# Editing a nanobody against an archaeal ArsR family transcriptional regulator

Target sequence: MEMLVEVKGLRDETSLAILRETYEYPHSEEYLSRKLDIPLSSCRKKIKTLLSLGLLGEEMRVYNVKGECISFYRSKVRPQ

Starting nanobody, numbered sequentially rather than by an antibody scheme: EVQLVESGGGLVQAGGSLRLSCVASGIDLSNDIAAWYRQPPGNERDWVATIFLGLTAYADSVKGRFTVSRDNAKNTLYLQMNSLEPEDTATYYCWDVNNDIWGQGTLVTVSS

All structures and outcomes here are computed, not measured, and real binding may differ.

## Candidate 1: N98S

Asn98, in the binder's CDR3, hydrogen-bonds to target Asp12. The N98S variant's predicted engagement with the target intensifies. Serine makes the same bond, so the contacts do not explain the gain. This becomes the template, the best design so far and the base for further edits.

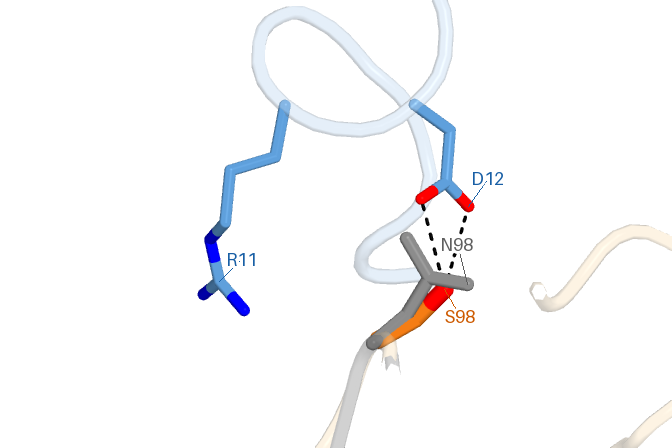
N98S beside target Arg11 and Asp12, with the old side chain gray, the new one orange and target residues blue. These views use one predicted model apiece and draw its polar contacts as dashes; the discussion ignores those that don't recur across predictions.

## Candidate 2: N31G

Asn31 in CDR1 only grazes target Asp12. The predicted binding outcome for N31G, compared with the template, is a loss. Glycine skims the target loop from Gly9 to Asp12, binder Asp32 moves away from Asp12, and binder Ser98 loses its hydrogen bond. Glycine's flexibility may unsettle CDR1. Asn31 stays.

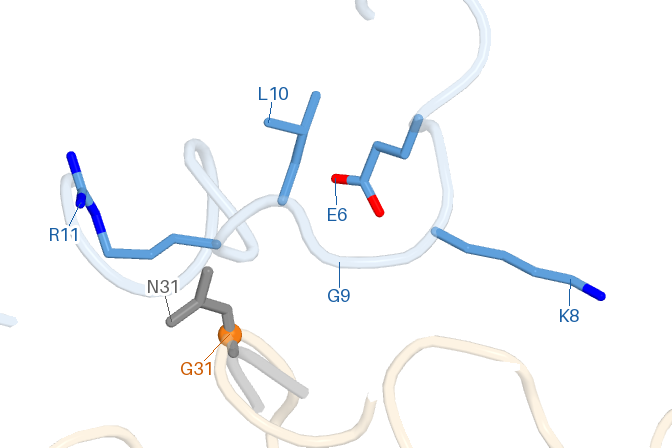
N31G with target Glu6, Lys8, Gly9, Leu10 and Arg11.

## Candidate 3: N99D

Asn99 in CDR3 brushes target Arg11. If we introduce N99D, we expect looser binding. The aspartate packs against target Lys8 and forms a salt bridge with it, which looks favorable and leaves the loss unexplained. The template is unchanged.

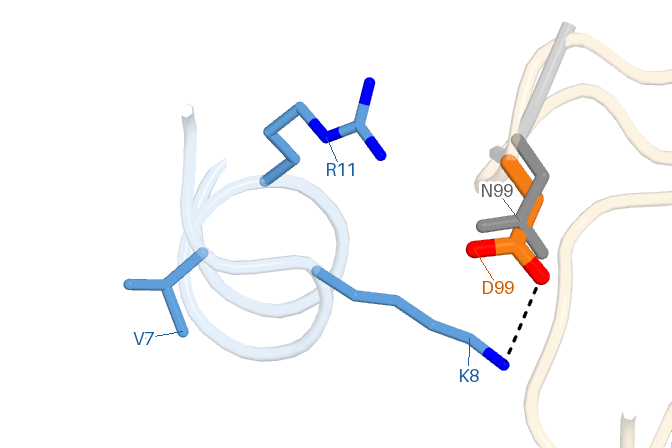
N99D with target Val7, Lys8 and Arg11.

## Candidate 4: D32N

Asp32 in CDR1 sits near target Asp12, another negative charge. With D32N, predicted engagement fades. Asparagine removes that repulsion and hydrogen-bonds to the backbone of target Leu10, while binder Asn31 settles against target Arg11. However, binder Ser98 lets go of Asp12, so the rearrangement may cost more than it returns. Asp32 stays.

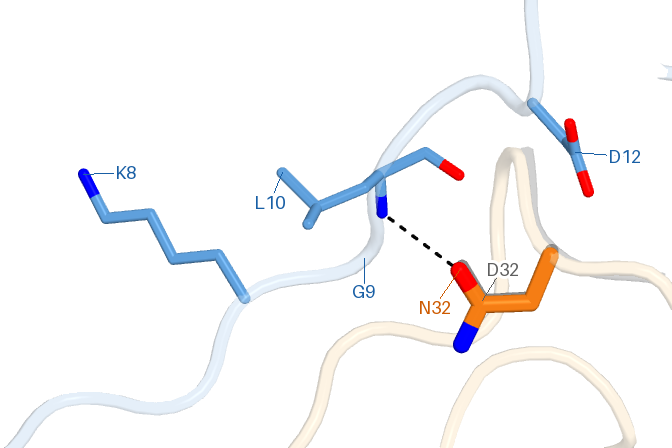
D32N with target Lys8, Gly9, Leu10 and Asp12.

## Candidate 5: S98R

Binder Ser98 hydrogen-bonds to target Asp12. The predicted outcome for S98R, relative to the template, is a large loss. No reliable binding arrangement emerges. Arginine could in principle pair with Asp12, but it may be too long here, or be repelled by target Arg11. The edit is dropped.

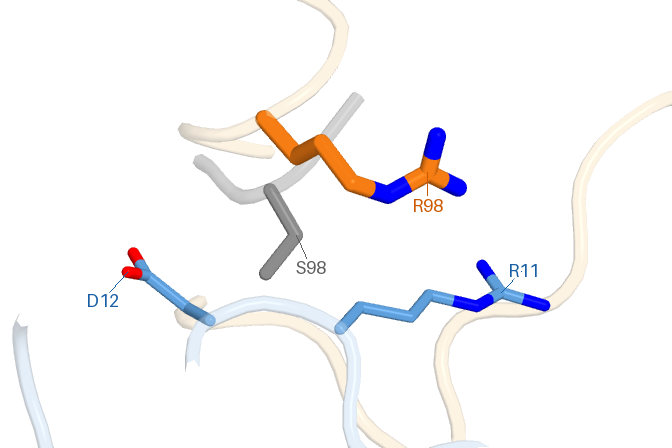
S98R with target Arg11 and Asp12.

## Candidate 6: I33M/N99D

Ile33 in CDR1 makes glancing contact with target Asp12, Ser15 and Leu53, and binder Asn99 brushes target Arg11. If we introduce I33M/N99D, we expect tighter binding.

Met33 packs against target Leu50, Leu53 and Leu55, and Asp99 forms a salt bridge with target Arg11. Binder Asn31 gains a hydrogen bond to the target's Lys8 backbone, and binder Tyr37 reaches target Leu53. Binder Phe52 trades target Asp12 for Leu10, and binder Asp32 and Ser98 also leave Asp12.

Methionine, unbranched and flexible, probably reaches leucines that isoleucine cannot. N99D alone scored as a loss, which points to Met33, though the edits may cooperate. Both enter the template.

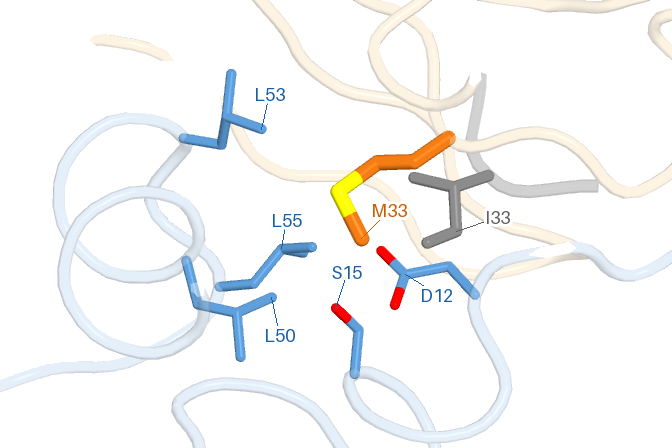
I33M with target Asp12, Ser15, Leu50, Leu53 and Leu55.

## Candidate 7: F52Y

Phe52 in CDR2 nestles among target Leu10, Ser15, Leu16, Leu19 and Leu55. The F52Y variant's predicted engagement fades sharply. Tyrosine hydrogen-bonds to the backbone of target Asp12 but keeps only Leu16 as a packing partner, and binder Tyr37 and Trp95 lose target Leu53. The hydroxyl probably draws the ring out of its largely nonpolar site. Phe52 stays.

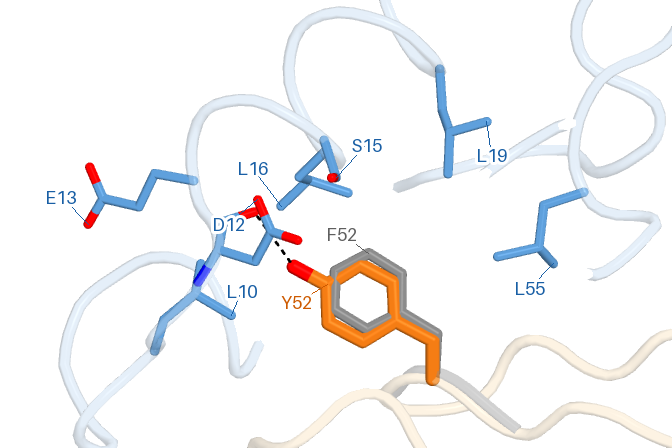
F52Y with target Leu10, Asp12, Ser15, Leu16, Leu19 and Leu55.

## Candidate 8: S98N

Binder Ser98 now only skims target Arg11. The predicted outcome for S98N, against the template, is a gain. Asparagine restores the hydrogen bond to target Asp12, perhaps because its longer side chain spans a gap opened by I33M/N99D. The starting residue thus returns to the template, showing that a position's preference can depend on its surroundings.

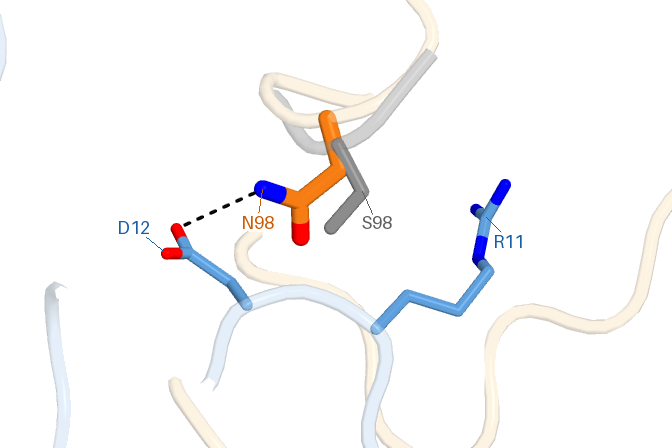
S98N with target Arg11 and Asp12.

## Candidate 9: F52T/D99M

Binder Phe52 fills its leucine-rich site, and binder Asp99 pairs with target Arg11. If we introduce F52T/D99M, we expect much looser binding. The complex cannot be placed with confidence. Threonine probably leaves a cavity and methionine cannot form the salt bridge, but their shares of the loss are unknown. Neither is kept.

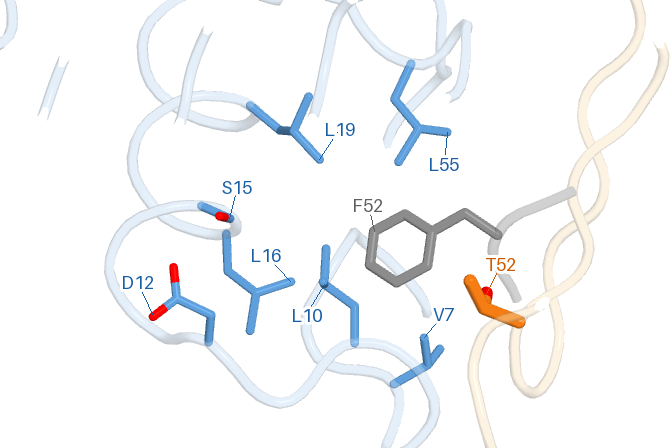
F52T with target Leu10, Ser15, Leu16, Leu19 and Leu55.

## Candidate 10: A35I/A57N

Ala35 in CDR1 lightly touches target Leu53, and Ala57 in CDR2 rests on target Gly54. With A35I/A57N, predicted engagement fades steeply. The model finds no dependable way to dock the variant. Either larger side chain might push the two surfaces apart. Both alanines remain.

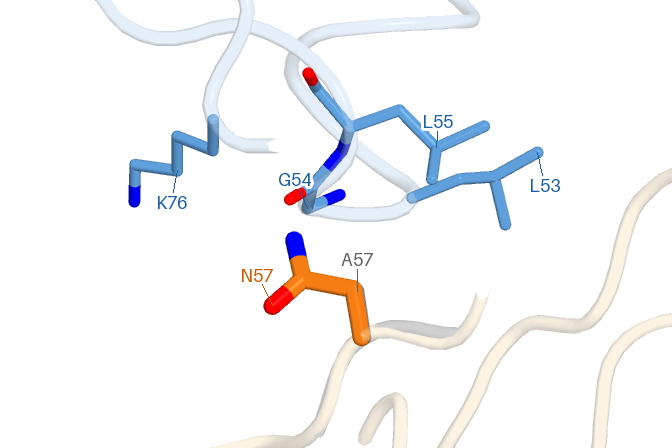
A57N, overlaid on the template's pose, with target Leu53, Gly54, Leu55 and Lys76.

## Candidate 11: D32A/A57L

Binder Asp32 by now forms a salt bridge with target Arg11, while binder Ala57 lies against target Gly54. The predicted outcome for D32A/A57L, compared with the template, is a heavy loss. Again there is no trustworthy pose. Crowding at Gly54 would fit both this candidate and the previous one, but the missing salt bridge could also be responsible. The template stands.

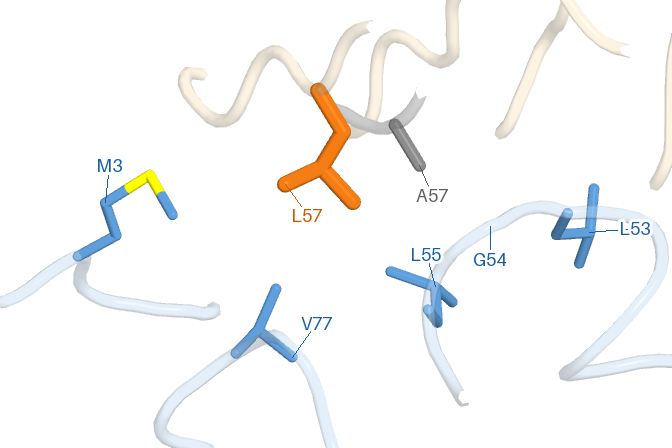
A57L with target Met3, Leu53, Gly54, Leu55 and Val77.

## Candidate 12: M33I/F52W

Binder Met33 contacts target Leu50, Leu53 and Leu55, and binder Phe52 shares that last leucine. If we introduce M33I/F52W, we expect far looser binding. Ile33 merely grazes target Asp12 and Leu53. Trp52 keeps the phenylalanine's partners except target Leu55. Binder Tyr37 loses target Leu53, and the binder's own Leu53 loses target Leu16. Thinner hydrophobic packing is the likely cause, and both edits are discarded.

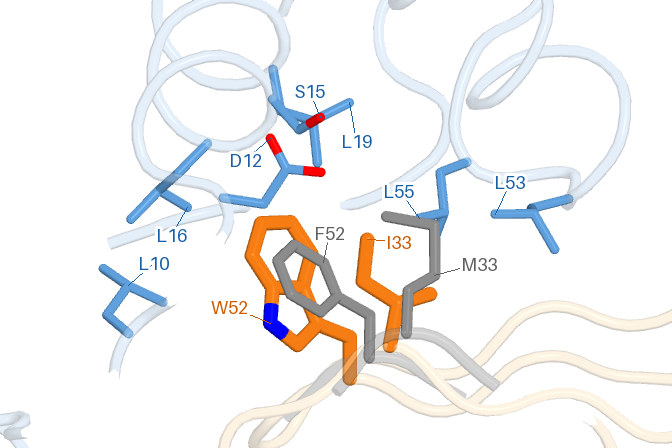
M33I/F52W with target Leu10, Ser15, Leu16, Leu19, Leu53 and Leu55.

## Candidate 13: M33I/L55I

Binder Met33 spans its target leucines, and the binder's Leu55, in CDR2, packs on target Val77 and Pro79. The M33I/L55I variant's predicted engagement fades greatly. Ile55 keeps both partners, but Ile33 holds only target Leu53. Binder Asn31 loses its hydrogen bond, Tyr37 slips off target Leu53, and Phe52 leaves target Leu55. The contacts cast suspicion on position 33 without clearing L55I. Neither edit is carried forward.

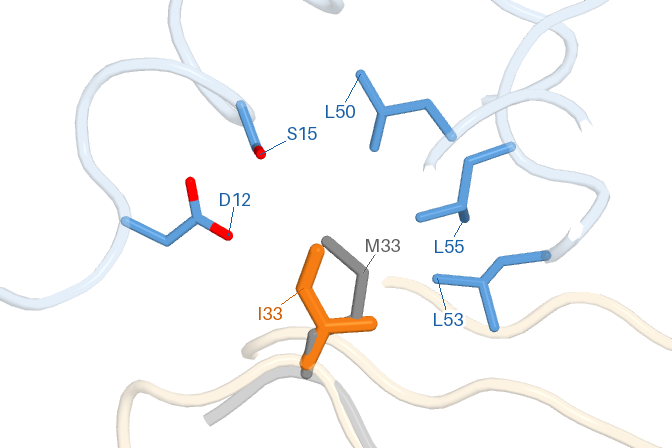
M33I with target Asp12, Ser15, Leu50, Leu53 and Leu55.

## Candidate 14: F52K/L55W

Binder Phe52 sits among target leucines, and binder Leu55 meets target Val77 and Pro79. The predicted outcome for F52K/L55W, relative to the template, is a severe loss. No convincing complex forms in the model. Burying lysine's charge among leucines should be costly, and tryptophan may be too bulky, though the two effects cannot be separated. The template is unchanged.

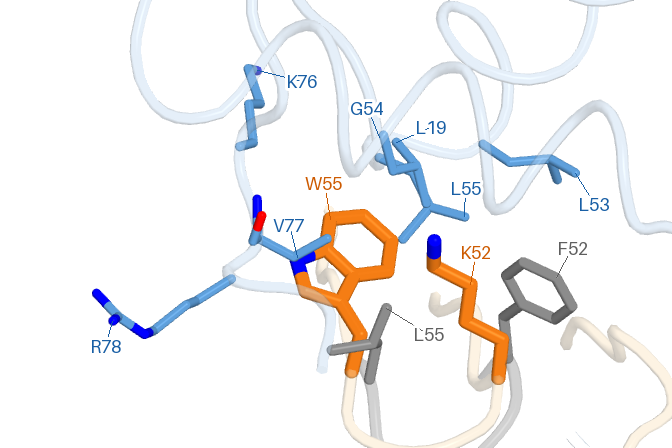
F52K/L55W, overlaid on the template's pose, with target Leu19, Leu53, Gly54, Leu55, Val77 and Arg78.

## Candidate 15: L53R/V97L

The binder's Leu53, in CDR2, packs on target Val7 and Leu16, while Val97 in CDR3 touches the target's Leu53. If we introduce L53R/V97L, we expect much looser binding. The variant's placement is uncertain. Arginine may suit its nonpolar neighbors poorly, or the larger leucine may crowd the target. Both edits are set aside.

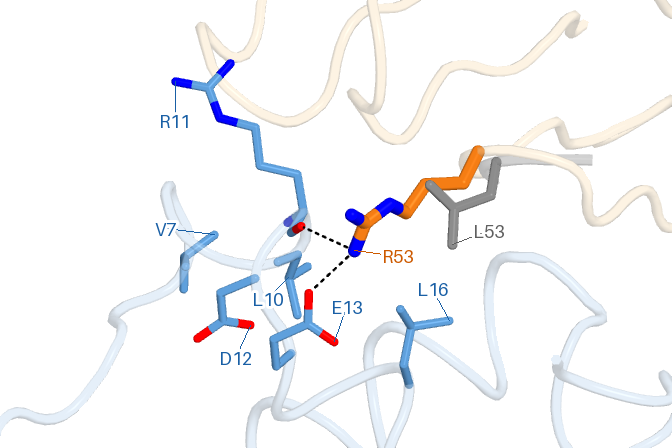
L53R with target Val7, Leu10, Arg11, Asp12, Glu13 and Leu16.

## Candidate 16: F52W

Binder Phe52 touches target Leu10, Ser15, Leu16, Leu19 and Leu55. With F52W alone, predicted engagement fades. Tryptophan retains Ser15, Leu16 and Leu19 but loses the other leucines. Binder Tyr37, Leu53 and Leu55 also lose target Leu53, Leu16 and Pro79, respectively, suggesting that the larger ring displaces its neighbors.

The drop is smaller than with M33I/F52W, so Met33 appears to help, at least alongside Trp52. The template keeps Phe52.

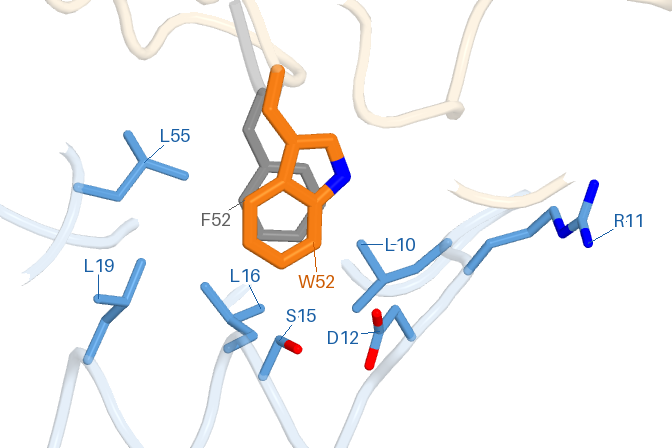
F52W with target Leu10, Ser15, Leu16, Leu19 and Leu55.

## Candidate 17: A34L/L55M

Ala34 in CDR1 has no consistent target contact, and binder Leu55 packs on target Val77 and Pro79. The predicted outcome for A34L/L55M, against the template, is a gain. Met55 keeps both partners and adds target Leu19 and Arg78, while binder Leu53 picks up target Leu10. Methionine's reach is a plausible explanation, but Leu34, still without a steady contact, could help by shaping the nanobody. Both edits are kept.

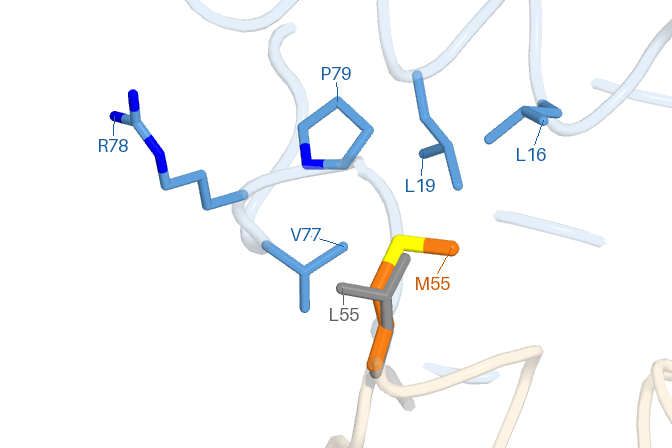
L55M with target Leu16, Leu19, Val77, Arg78 and Pro79.

## The final design

Candidate 17 is the best overall, carrying I33M/A34L/L55M/N99D relative to the start. It is predicted to bind far better than the starting nanobody, with a confidently modelled interface.

Final sequence: EVQLVESGGGLVQAGGSLRLSCVASGIDLSNDMLAWYRQPPGNERDWVATIFLGMTAYADSVKGRFTVSRDNAKNTLYLQMNSLEPEDTATYYCWDVNDDIWGQGTLVTVSS

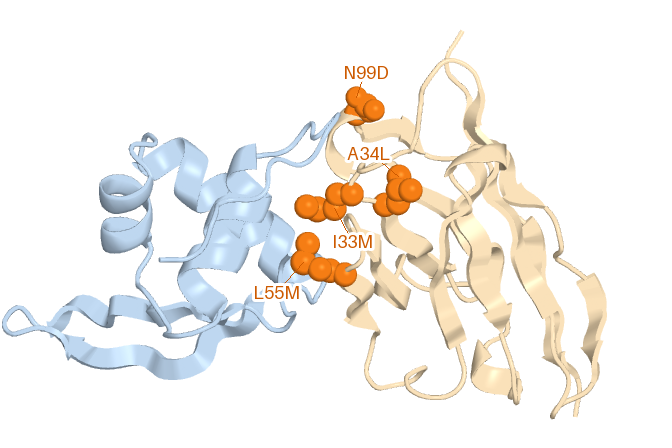
The final complex, with the target pale blue, the binder pale orange and side chains that differ from the start as orange spheres.

## What this target wants from a binder

The predictions favor close nonpolar packing over the target's leucines. At binder position 52, phenylalanine suits the site around target Leu10, Leu16, Leu19 and Leu55 better than tyrosine or tryptophan. Flexible methionine is favored at 33, against target Leu50, Leu53 and Leu55, and appears to suit 55, between target Leu19 and Val77 to Pro79. Binder Leu53 covers target Val7, Leu10 and Leu16.

Binder Tyr37, Trp47, Thr50 and Val97 surround target Leu53, with Thr50 hydrogen-bonding to its backbone. Small alanines at binder 35 and 57 look safest, although neither was edited alone.

Along the target's polar loop, the predictions favor binder Asp32 and Asp99 opposite Arg11, Asn31 at the Lys8 backbone, and a compact hydrogen-bond donor at 98 for Asp12, with asparagine preferred once Met33 and Asp99 are present.

They argue against polar or oversized side chains at binder 52, isoleucine at 33, glycine at 31 and arginine at 98. A new hydrogen bond or salt bridge is not enough by itself to improve predicted binding, especially when it comes at the expense of existing packing.